# Fitting an antibody to a basic helical surface

Small ribosomal subunit protein bS20 posed a problem of mixed chemistry. Its helices presented arginines and lysines beside a small hydrophobic patch, so an antibody Fv had to cover nonpolar surface while finding partners for the charges it shielded from water. All structures and binding effects described here were computed, and none was measured in an experiment.

Target: MANSKSALKRIRTSERNRLRNKSYKSAVRTLMKKYLQAVEEYAASPTPENKAVVDQRMSAAYSKIDKAVKRSVLHRNNGARKKARLAKALQQVASAS

Starting Fv: VH: QVQLVQSGAEVKKPGASVKVSCKGSGYTFTDHPMHWVRQAPGQRLEWIGEIDIELNYTYYNQKFKGRVTLTVDISASTAYMELSSLRSEDTAVYYCARELEDDEGAALVDVWGQGTLVTVSS VL: DVVMTQSPLSLPVTPGEPASISCRSSQSLLLGDGNNFLNWYLQKPGQSPQLLIYGASNRASGVPDRFSGSGSGTDFTLKISRVEAEDVGVYYCMQLVEIPYTFGQGTKVEIK

Modelled complex:
Amino acid sequence: MANSKSALKRIRTSERNRLRNKSYKSAVRTLMKKYLQAVEEYAASPTPENKAVVDQRMSAAYSKIDKAVKRSVLHRNNGARKKARLAKALQQVASAS
Amino acid sequence: QVQLVQSGAEVKKPGASVKVSCKGSGYTFTDHPMHWVRQAPGQRLEWIGEIDIELNYTYYNQKFKGRVTLTVDISASTAYMELSSLRSEDTAVYYCARELEDDEGAALVDVWGQGTLVTVSS
Amino acid sequence: DVVMTQSPLSLPVTPGEPASISCRSSQSLLLGDGNNFLNWYLQKPGQSPQLLIYGASNRASGVPDRFSGSGSGTDFTLKISRVEAEDVGVYYCMQLVEIPYTFGQGTKVEIK
């Protein structure tokens, strides 16, 4: 049986943080989607302009993931995995060309 | 309990297509990527691809690019793998498998379907 | 592609004996600050694979204590402290670092 005092403390500490964490998680997800969209556009039209958008959105997503990890919104292993998935999307496009 | 139930065995001729289904239950279907893996008789497991349902993005093993399509029907909690231009070498058991990304940063391909035998013969 | 090499490929054992299976990758499976994305599976005869170990060393839920994983980077080991009859099957390592994700050849463990 879990220690209910420890669980209650964790719940109270997390309640104010719940809204902040939701905002960070949503922002990470949004930036990941924007990046993946840019990867798809680059795959369809591999121009320097489209590659610049990919690079720009990768930097934005990586930065938000790192900030979420620093603020303990995401475990560092979750952050590393998310970055690896973003990198794989670009590798997939580069390999296909 | 988390469960993946796949469609039944298929027998196909070379040049045909096959579409294998995988219905997930006991979890939030859209929160977890779905992998597809096959195993030819006496051979090692071979990764085909994954669909990240939450991000609506699909990763493919380059070996199968152009012949495989991974899709989902979210309302039915069902993933699909379609393989076209079948060859005898595509005879294998095809598995779906769920990826769990837990809060502690682990990446697990933890729950597997029962497998679907696809036999390609003339 | 990341090449995963297992040894031995065949491992006959006597019940109660320890067993050890090696898995080597052609490149590091570390990601971030020391995360090893290496999983171990057991495929029992006629069954789908079942997860034993994730992250090189973490036992999956319901996996007996006799199973342990170790290693980092490119060299990994699965140990069974005392093999039981129910442990027969083919053991696979899998890397989750680089597409395409890849498996070792398998190690067939059987009772001799």
């Amino acid at each position: 049986m879990a220690n209910s005092k420890s669980a209650l403390k964790r719940i109270r500490t997390s309640e104010r943080n719940r809204l902040r964490n939701k905002s960070y998680k949503s922002a990470v997800r949004t930036l990941m989607k924007k990046y993946l969209q840019a990867v798809e556009e680059y795959a369809a039209s591999p121009t320097p302009e489209n590659k610049a958008v990919v690079d720009q959105r990768m930097s934005a997503a990586y930065s938000k993931i790192d900030k979420a990890v620093k603020r303990s919104v995401l475990h560092r292993n979750n952050g590393a995995r998310k970055k690896a998935r973003l990198a794989k999307a670009l590798q997939q496009v580069a390999s296909a060309s | 309990q988390v469960q993946l139930v796949q469609s039944g065995a298929e027998v196909k001729k070379p040049g045909a297509s096959v579409k294998v289904s995988c219905k997930g239950s006991g979890y939030t279907f859209t929160d977890h990527p779905m992998h597809w893996v096959r195993q030819a008789p006496g051979q090692r497991l071979e990764w085909i691809g994954e669909i990240d349902i939450e991000l609506n993005y699909t990763y493919y093993n380059q070996k199968f690019k152009g012949r495989v399509t991974l899709t989902v029907d979210i309302s039915a909690s069902t993933a699909y793998m379609e393989l076209s231009s079948l060859r005898s070498e595509d005879t294998a058991v095809y598995y779906c498998a769920r990826e769990l990304e837990d809060d502690e940063g682990a990446a697990l391909v933890d729950v597997w379907g029962q497998g679907t035998l696809v036999t390609v013969s003339s | 592609d990341v090449v995963m090499t297992q040894s031995p490929l065949s491992l006959p054992v006597t019940p109660g004996e320890p067993a050890s299976i090696s898995c080597r990758s052609s490149q590091s499976l570390l990601l971030g600050d020391g995360n090893n994305f290496l999983n171990w599976y057991l495929q029992k005869p006629g069954q789908s694979p079942q997860l034993l170990i994730y992250g090189a060393s973490n036992r999956a839920s319901g996996v007996p204590d006799r199973f342990s994983g170790s290693g980092s980077g490119t060299d990994f080991t699965l140990k069974i402290s005392r093999v039981e009859a129910e442990d027969v099957g083919v053991y696979y390592c899998m890397q989750l670092v680089e597409i395409p994700y890849t498996f070792g050849q398998g190690t067939k463990v059987e009772i001799k």

Numbering is sequential along each chain. Antibody residues are marked heavy or light, and unmarked residues belong to the target. Each candidate was made from the template, the best design so far, and compared with it.

## 1. Heavy Y59E and light L96Q

Heavy Y59, in CDR-H2, lay against R85 and A89 and hydrogen-bonded to the R85 backbone. The backbone of light L96, in CDR-L3, bonded to R81. Predicted affinity was far lower after the mutations, and no reliable pose emerged. Replacing an aromatic ring with a carboxylate may have sacrificed packing, although neither mutation was tested alone.

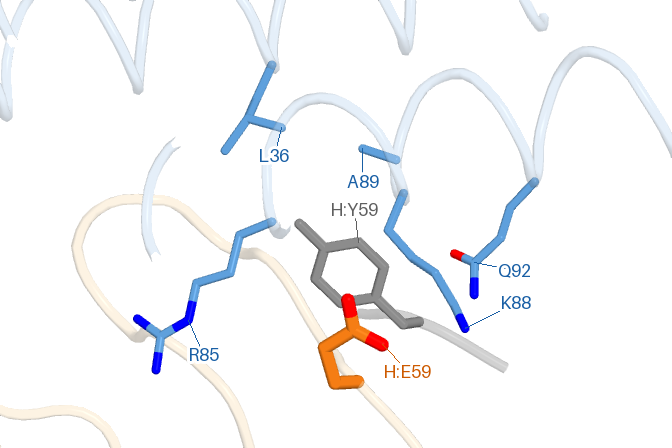
Heavy Y59E is shown near R85 and A89, with the old side chain gray, the new one orange and target residues blue. These views use one predicted model apiece and draw its polar contacts as dashes; some don't hold up in repeat predictions, and the text doesn't count them.

## 2. Light F37P and light Y101R

Light F37, in CDR-L1, rested against R81, which light Y101 in CDR-L3 only grazed. This candidate was predicted to bind far worse and could not be placed with confidence. Lost aromatic surface, backbone strain or added positive charge could each have contributed.

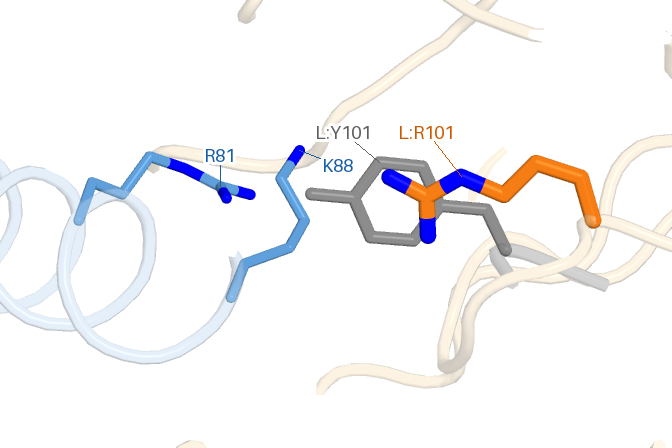
Light Y101R is shown with R81 and K88.

## 3. Heavy Y59N and light I99Y

These mutations replaced the ring covering R85 and A89 and enlarged a CDR-L3 residue touching K88. Predicted affinity decreased sharply. With the pose uncertain, asparagine's small nonpolar surface and tyrosine's bulk were only possible explanations.

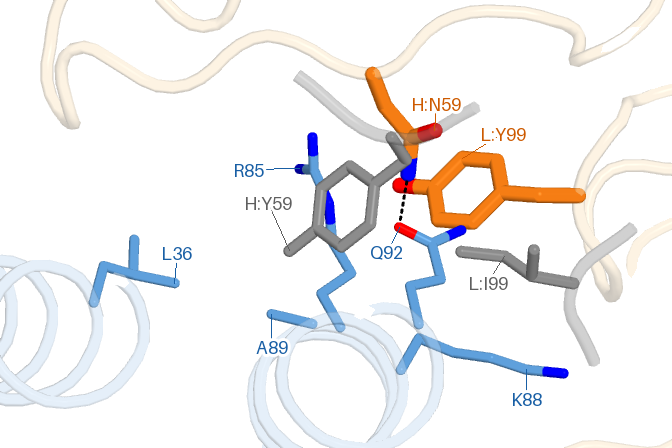
Heavy Y59N and light I99Y appear near R85, K88 and A89.

## 4. Light V97G and light Y101R

Light V97 had no consistent target contact, while light Y101 brushed R81. The pair greatly underperformed in silico, yielding no dependable complex. Glycine may have loosened CDR-L3 just as arginine brought positive charge toward a basic surface.

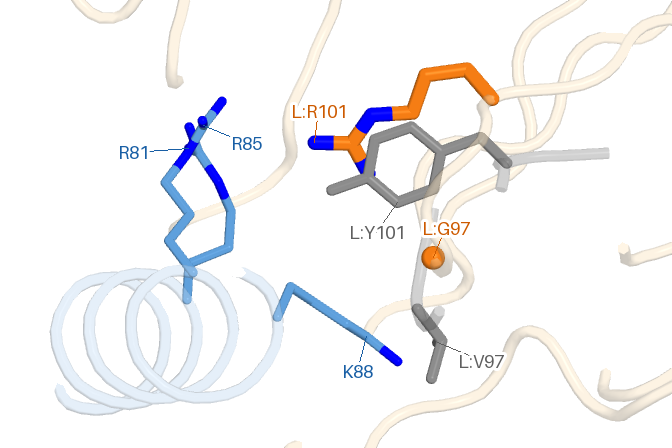
Light V97G and light Y101R are drawn with R81, R85 and K88.

## 5. Heavy D52N and heavy Y59T

Heavy D52, in CDR-H2, lay just within reach of R85, which heavy Y59 contacted directly. The combination was predicted to be very harmful. No trustworthy pose resulted, but removing both a nearby negative charge and a ring plausibly left R85 poorly accommodated.

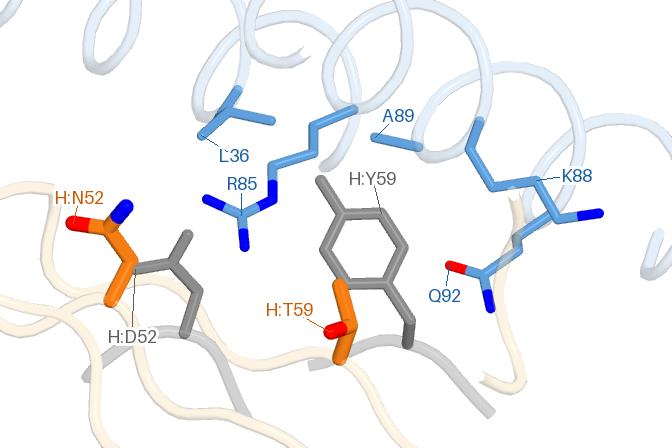
Heavy D52N and heavy Y59T appear with R85, K88 and A89.

## 6. Heavy Y59R and heavy G105N

Heavy Y59 covered R85 and A89, and the backbone of heavy G105, in CDR-H3, hydrogen-bonded to N78. Predicted affinity was much lower, and the geometry was unresolved. Arginine may have been repelled by R85, or asparagine may have fitted the loop poorly.

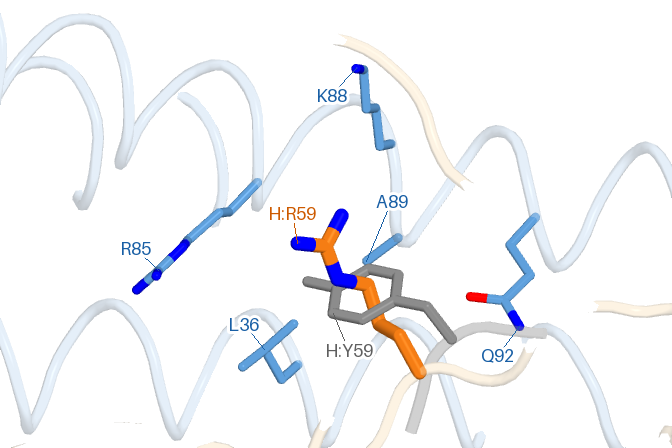
Heavy Y59R is shown near R85, K88 and A89.

## 7. Light E98D and light Y101F

In CDR-L3, light E98 lacked a steady partner and light Y101 skimmed R81. These conservative mutations underperformed in silico. Yet light D98 formed a salt bridge with K88, and light F101 leaned on R85. The new contacts did not explain the decline.

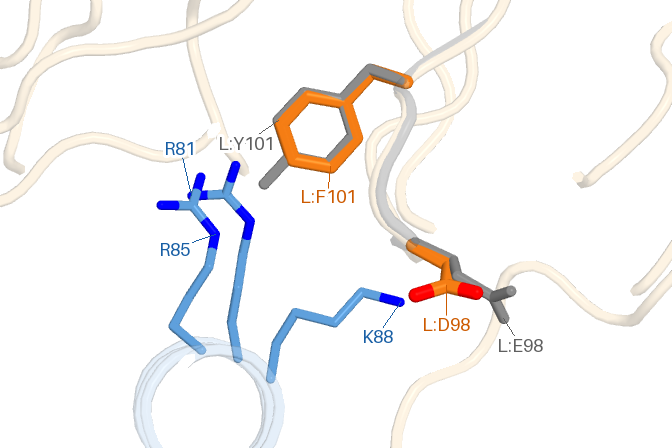
Light E98D and light Y101F appear with R81, R85 and K88, with the old binder superimposed on the new pose.

## 8. Heavy Y57M and heavy Y59L

Heavy Y57, in CDR-H2, touched L36, E40 and A89, next to heavy Y59 on R85 and A89. Predicted affinity decreased. Heavy M57 kept L36 and A89 but lost E40, while heavy L59 touched R85, K88 and A89 without the hydrogen bond. Light N35 also left N77. Nonpolar replacements apparently preserved the pose without matching the two tyrosines.

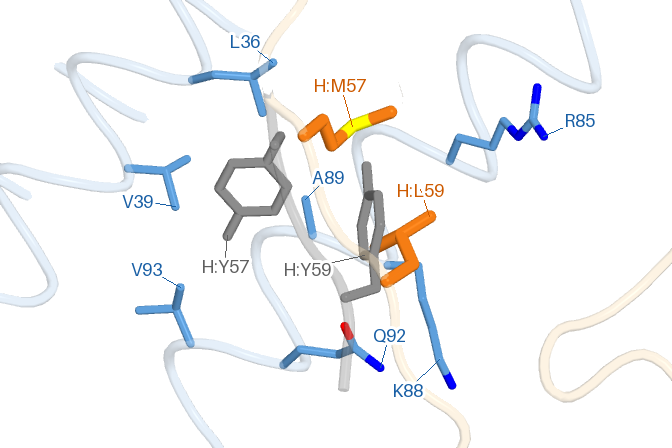
Heavy Y57M and heavy Y59L are drawn with L36, R85, K88 and A89.

## 9. Heavy Y59E and heavy E104D

Here the ring over R85 and A89 was replaced along with a CDR-H3 residue whose backbone bonded to H75. The candidate was predicted to bind much worse and had no credible pose. Glutamate had now fared badly at heavy position 59 with two different partners, suggesting that opposite charge was no substitute for packing.

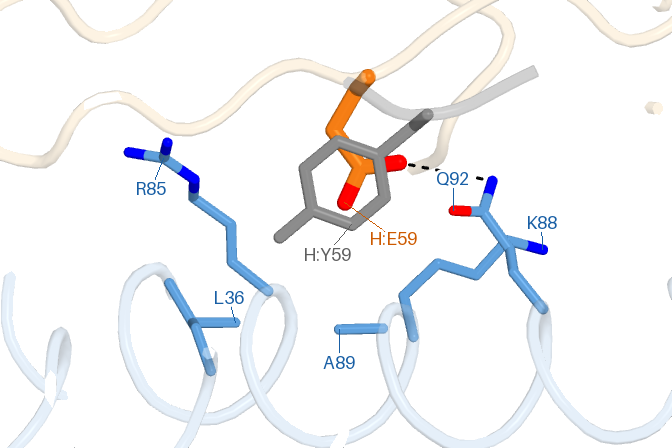
Heavy Y59E appears near R85, K88 and A89.

## 10. Heavy L55P and heavy E101G

Heavy L55, in CDR-H2, nestled among R29, M32, K33 and L36, while heavy E101, in CDR-H3, formed a salt bridge with K82. A large decrease in predicted affinity followed, with no reliable structure. Glycine necessarily removed the salt bridge, and proline may have disturbed the hydrophobic contact.

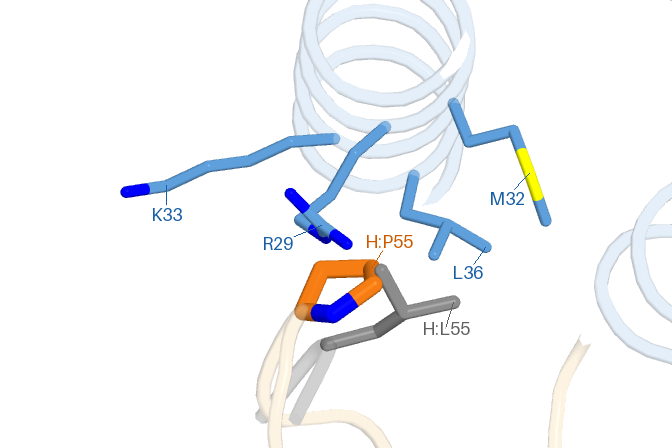
Heavy L55P is shown with R29, M32, K33 and L36.

## 11. Heavy Y59N and heavy D102N

Heavy Y59 sat on R85 and A89, whereas heavy D102, in CDR-H3, scarcely reached N78. Predicted affinity was far lower and the pose uncertain. As in candidate 3, losing the ring was a likely cause, although a negative charge also disappeared.

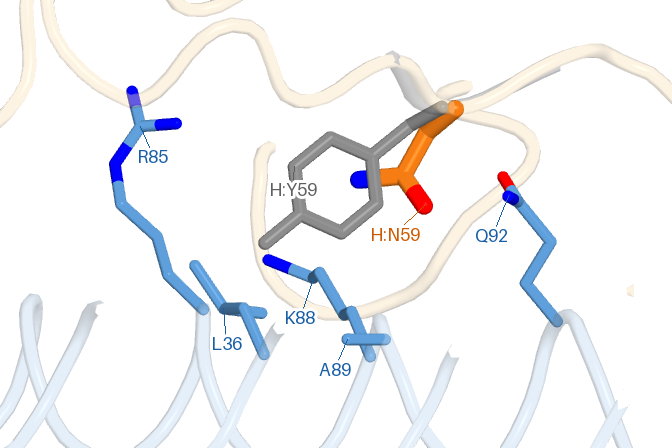
Heavy Y59N appears near R85 and A89, with the variant superimposed on the template's pose.

## 12. Heavy Y57F and light F37W

Heavy Y57 contacted L36, E40 and A89, and light F37 contacted R81. The exchanges were predicted to be harmless but offered no gain, so the starting Fv remained the template. Heavy F57 kept the same partners, suggesting that the ring mattered more than its hydroxyl. Light W37 added A80, and heavy E50 paired with K88. These gains may have been offset by lost contacts from light L31 to A80, light D33 to R76 (packing) and light L96 to R81.

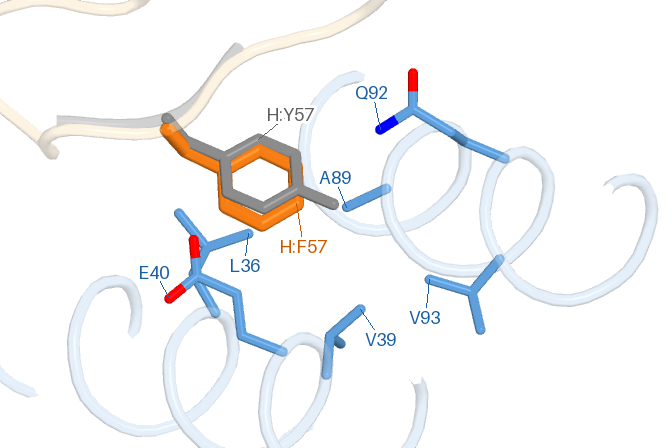
Heavy Y57F is drawn with L36, E40 and A89.

## 13. Heavy G105S and light D33P

The heavy G105 backbone bonded to N78, while light D33, in CDR-L1, lay against R76 and formed a salt bridge with it. This candidate outperformed the template in silico and replaced it. Heavy S105 retained its bond, and light P33 traded the salt bridge for a backbone hydrogen bond to R76. Heavy D103 gained packing and a salt bridge with K25, plus a backbone-to-backbone bond with H75. Both mutations restricted backbone freedom and may have favored better-fitting loops, but their contributions were not separated.

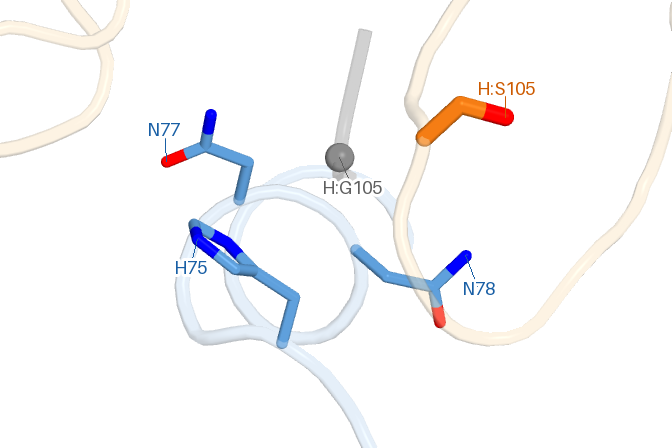
Heavy G105S is shown with H75, N77 and N78.

## 14. Light G32I and light Y101R

Light G32, in CDR-L1, had no persistent contact, and light Y101 grazed R81 and R85. Predicted affinity was essentially unchanged, and neither mutation was kept. Light I32 settled against R76 and A80, while light R101 approached the like charges of R81 and R85. Heavy L55 lost R29, and heavy A106 lost N77. New packing may have balanced these costs, and the arginine was evidently tolerable in this setting.

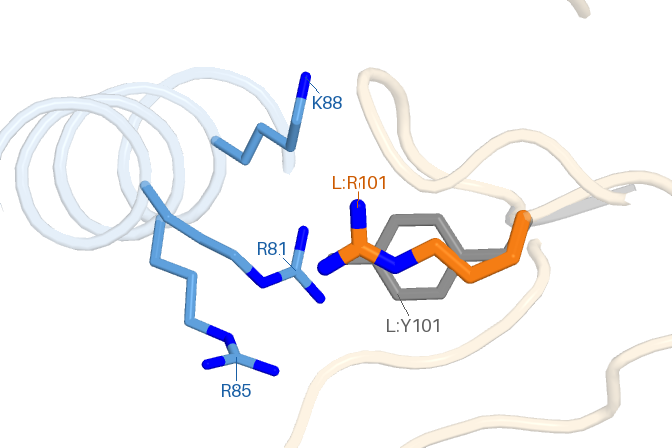
Light Y101R appears with R81, R85 and K88.

## 15. Heavy Y57L and light F37K

The heavy-chain ring had covered L36, E40 and A89, and the light-chain ring had met R81. Replacing both was predicted to be severely harmful, leaving no dependable pose. The contrast with candidate 12 suggested a need for aromatic surface, repulsion between lysine and R81, or both.

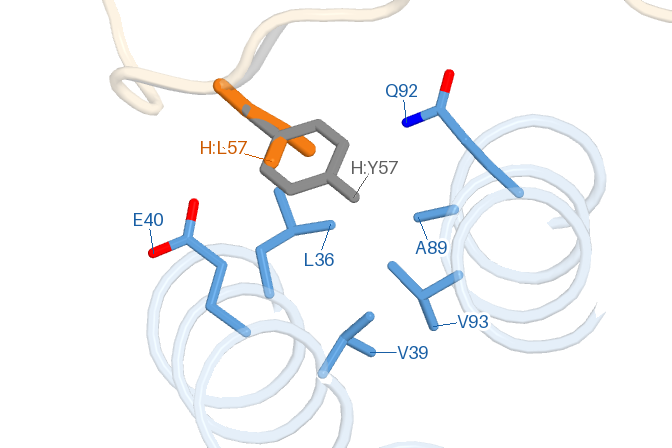
Heavy Y57L appears near L36, E40 and A89, with the variant superimposed on the template's pose.

## 16. Light P33G and light I99S

Light P33 bonded through its backbone to R76, and light I99 touched K88. The candidate was predicted to bind about as well as the template, which was retained. Light G33 had no steady contact, light S99 still reached K88, and heavy L55 lost R29. Neither original side chain therefore seemed indispensable.

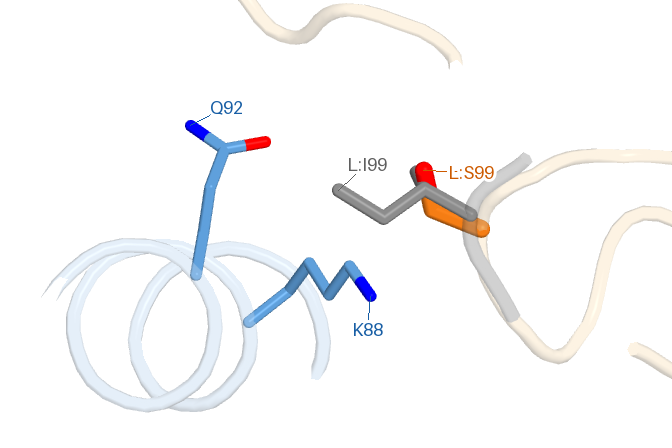
Light I99S is drawn with K88 and Q92.

## 17. Heavy A107L and light Y101W

Heavy A107, in CDR-H3, rested on R81, while light Y101 brushed R81 and R85. With both enlarged, predicted affinity was lower. Heavy L107 left R81 and merely grazed N77, and light W101 lay against R85. Heavy E101 gained a salt bridge with R81 and heavy A106 shifted from N77 to N78, but light L96 lost its bond to R81 and heavy L55 lost R29. Added bulk probably disturbed the fit around R81.

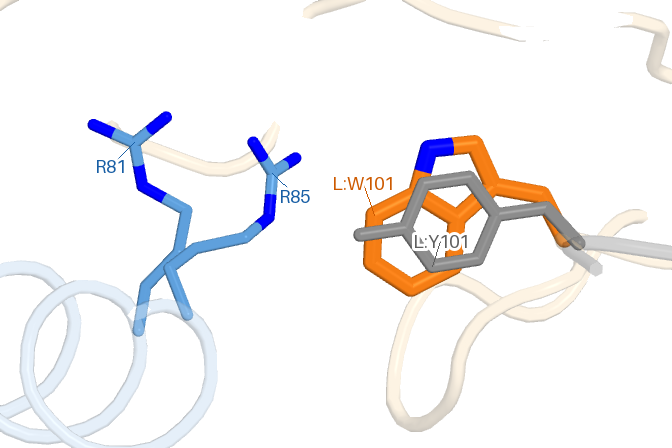
Light Y101W is shown with R81 and R85.

## 18. Light G32I and light F37L

Light G32 lacked a regular partner, and light F37 leaned on R81. Predicted affinity increased, and this candidate became the template. Light I32 again covered R76 and A80, while light L37 only brushed R81. The light V97 backbone gained a hydrogen bond to K88, and heavy L55 lost R29. Isoleucine's packing plausibly helped, although neither mutation was isolated. An aromatic ring at light position 37 proved unnecessary here.

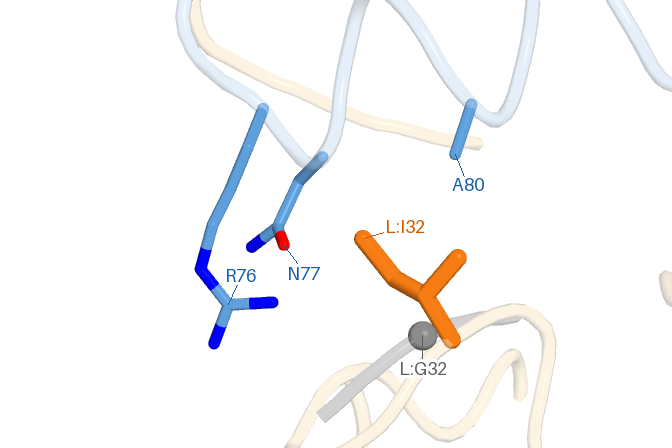
Light G32I appears with R76, N77 and A80.

## What this target wants from a binder

Candidate 18 was the best design, carrying heavy G105S, light G32I, light D33P and light F37L. Its predicted affinity was far higher than that of the starting Fv, and its interface was modelled with confidence.

Final Fv: VH: QVQLVQSGAEVKKPGASVKVSCKGSGYTFTDHPMHWVRQAPGQRLEWIGEIDIELNYTYYNQKFKGRVTLTVDISASTAYMELSSLRSEDTAVYYCARELEDDESAALVDVWGQGTLVTVSS VL: DVVMTQSPLSLPVTPGEPASISCRSSQSLLLIPGNNLLNWYLQKPGQSPQLLIYGASNRASGVPDRFSGSGSGTDFTLKISRVEAEDVGVYYCMQLVEIPYTFGQGTKVEIK

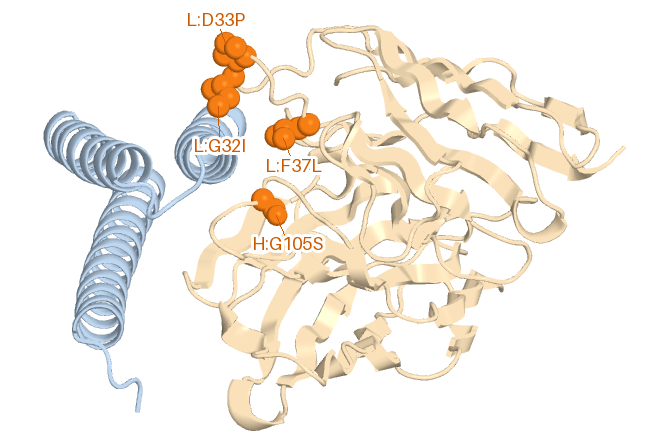
The whole final complex is shown with the target pale blue, the binder pale orange and the mutated side chains as orange spheres.

The predictions favored a design with acidic side chains facing particular target charges: heavy E50 and heavy D52 at R85, heavy E54 at R29, heavy E99 at R81 and R85, heavy E101 at K82, and heavy D103 at K25. Beside these, they favored nonpolar coverage, with heavy L55 on M32 and L36, an aromatic ring at heavy position 57, and tyrosine at heavy position 59. Every candidate lacking that tyrosine underperformed in silico, although each carried a second mutation.

Around R76, N78, A80 and R81, the preferred combination was isoleucine, proline and leucine at light positions 32, 33 and 37, with serine at heavy position 105. Together these supplied aliphatic packing and backbone hydrogen bonds.

With the caution that all mutations came in pairs, the predictions argued against charged or small polar residues at heavy position 59, proline or lysine at light position 37, and extra bulk around R81. They also disfavored losing heavy L55 and heavy E101 together. Arginine at light position 101 was tolerated once, but never accompanied higher predicted affinity.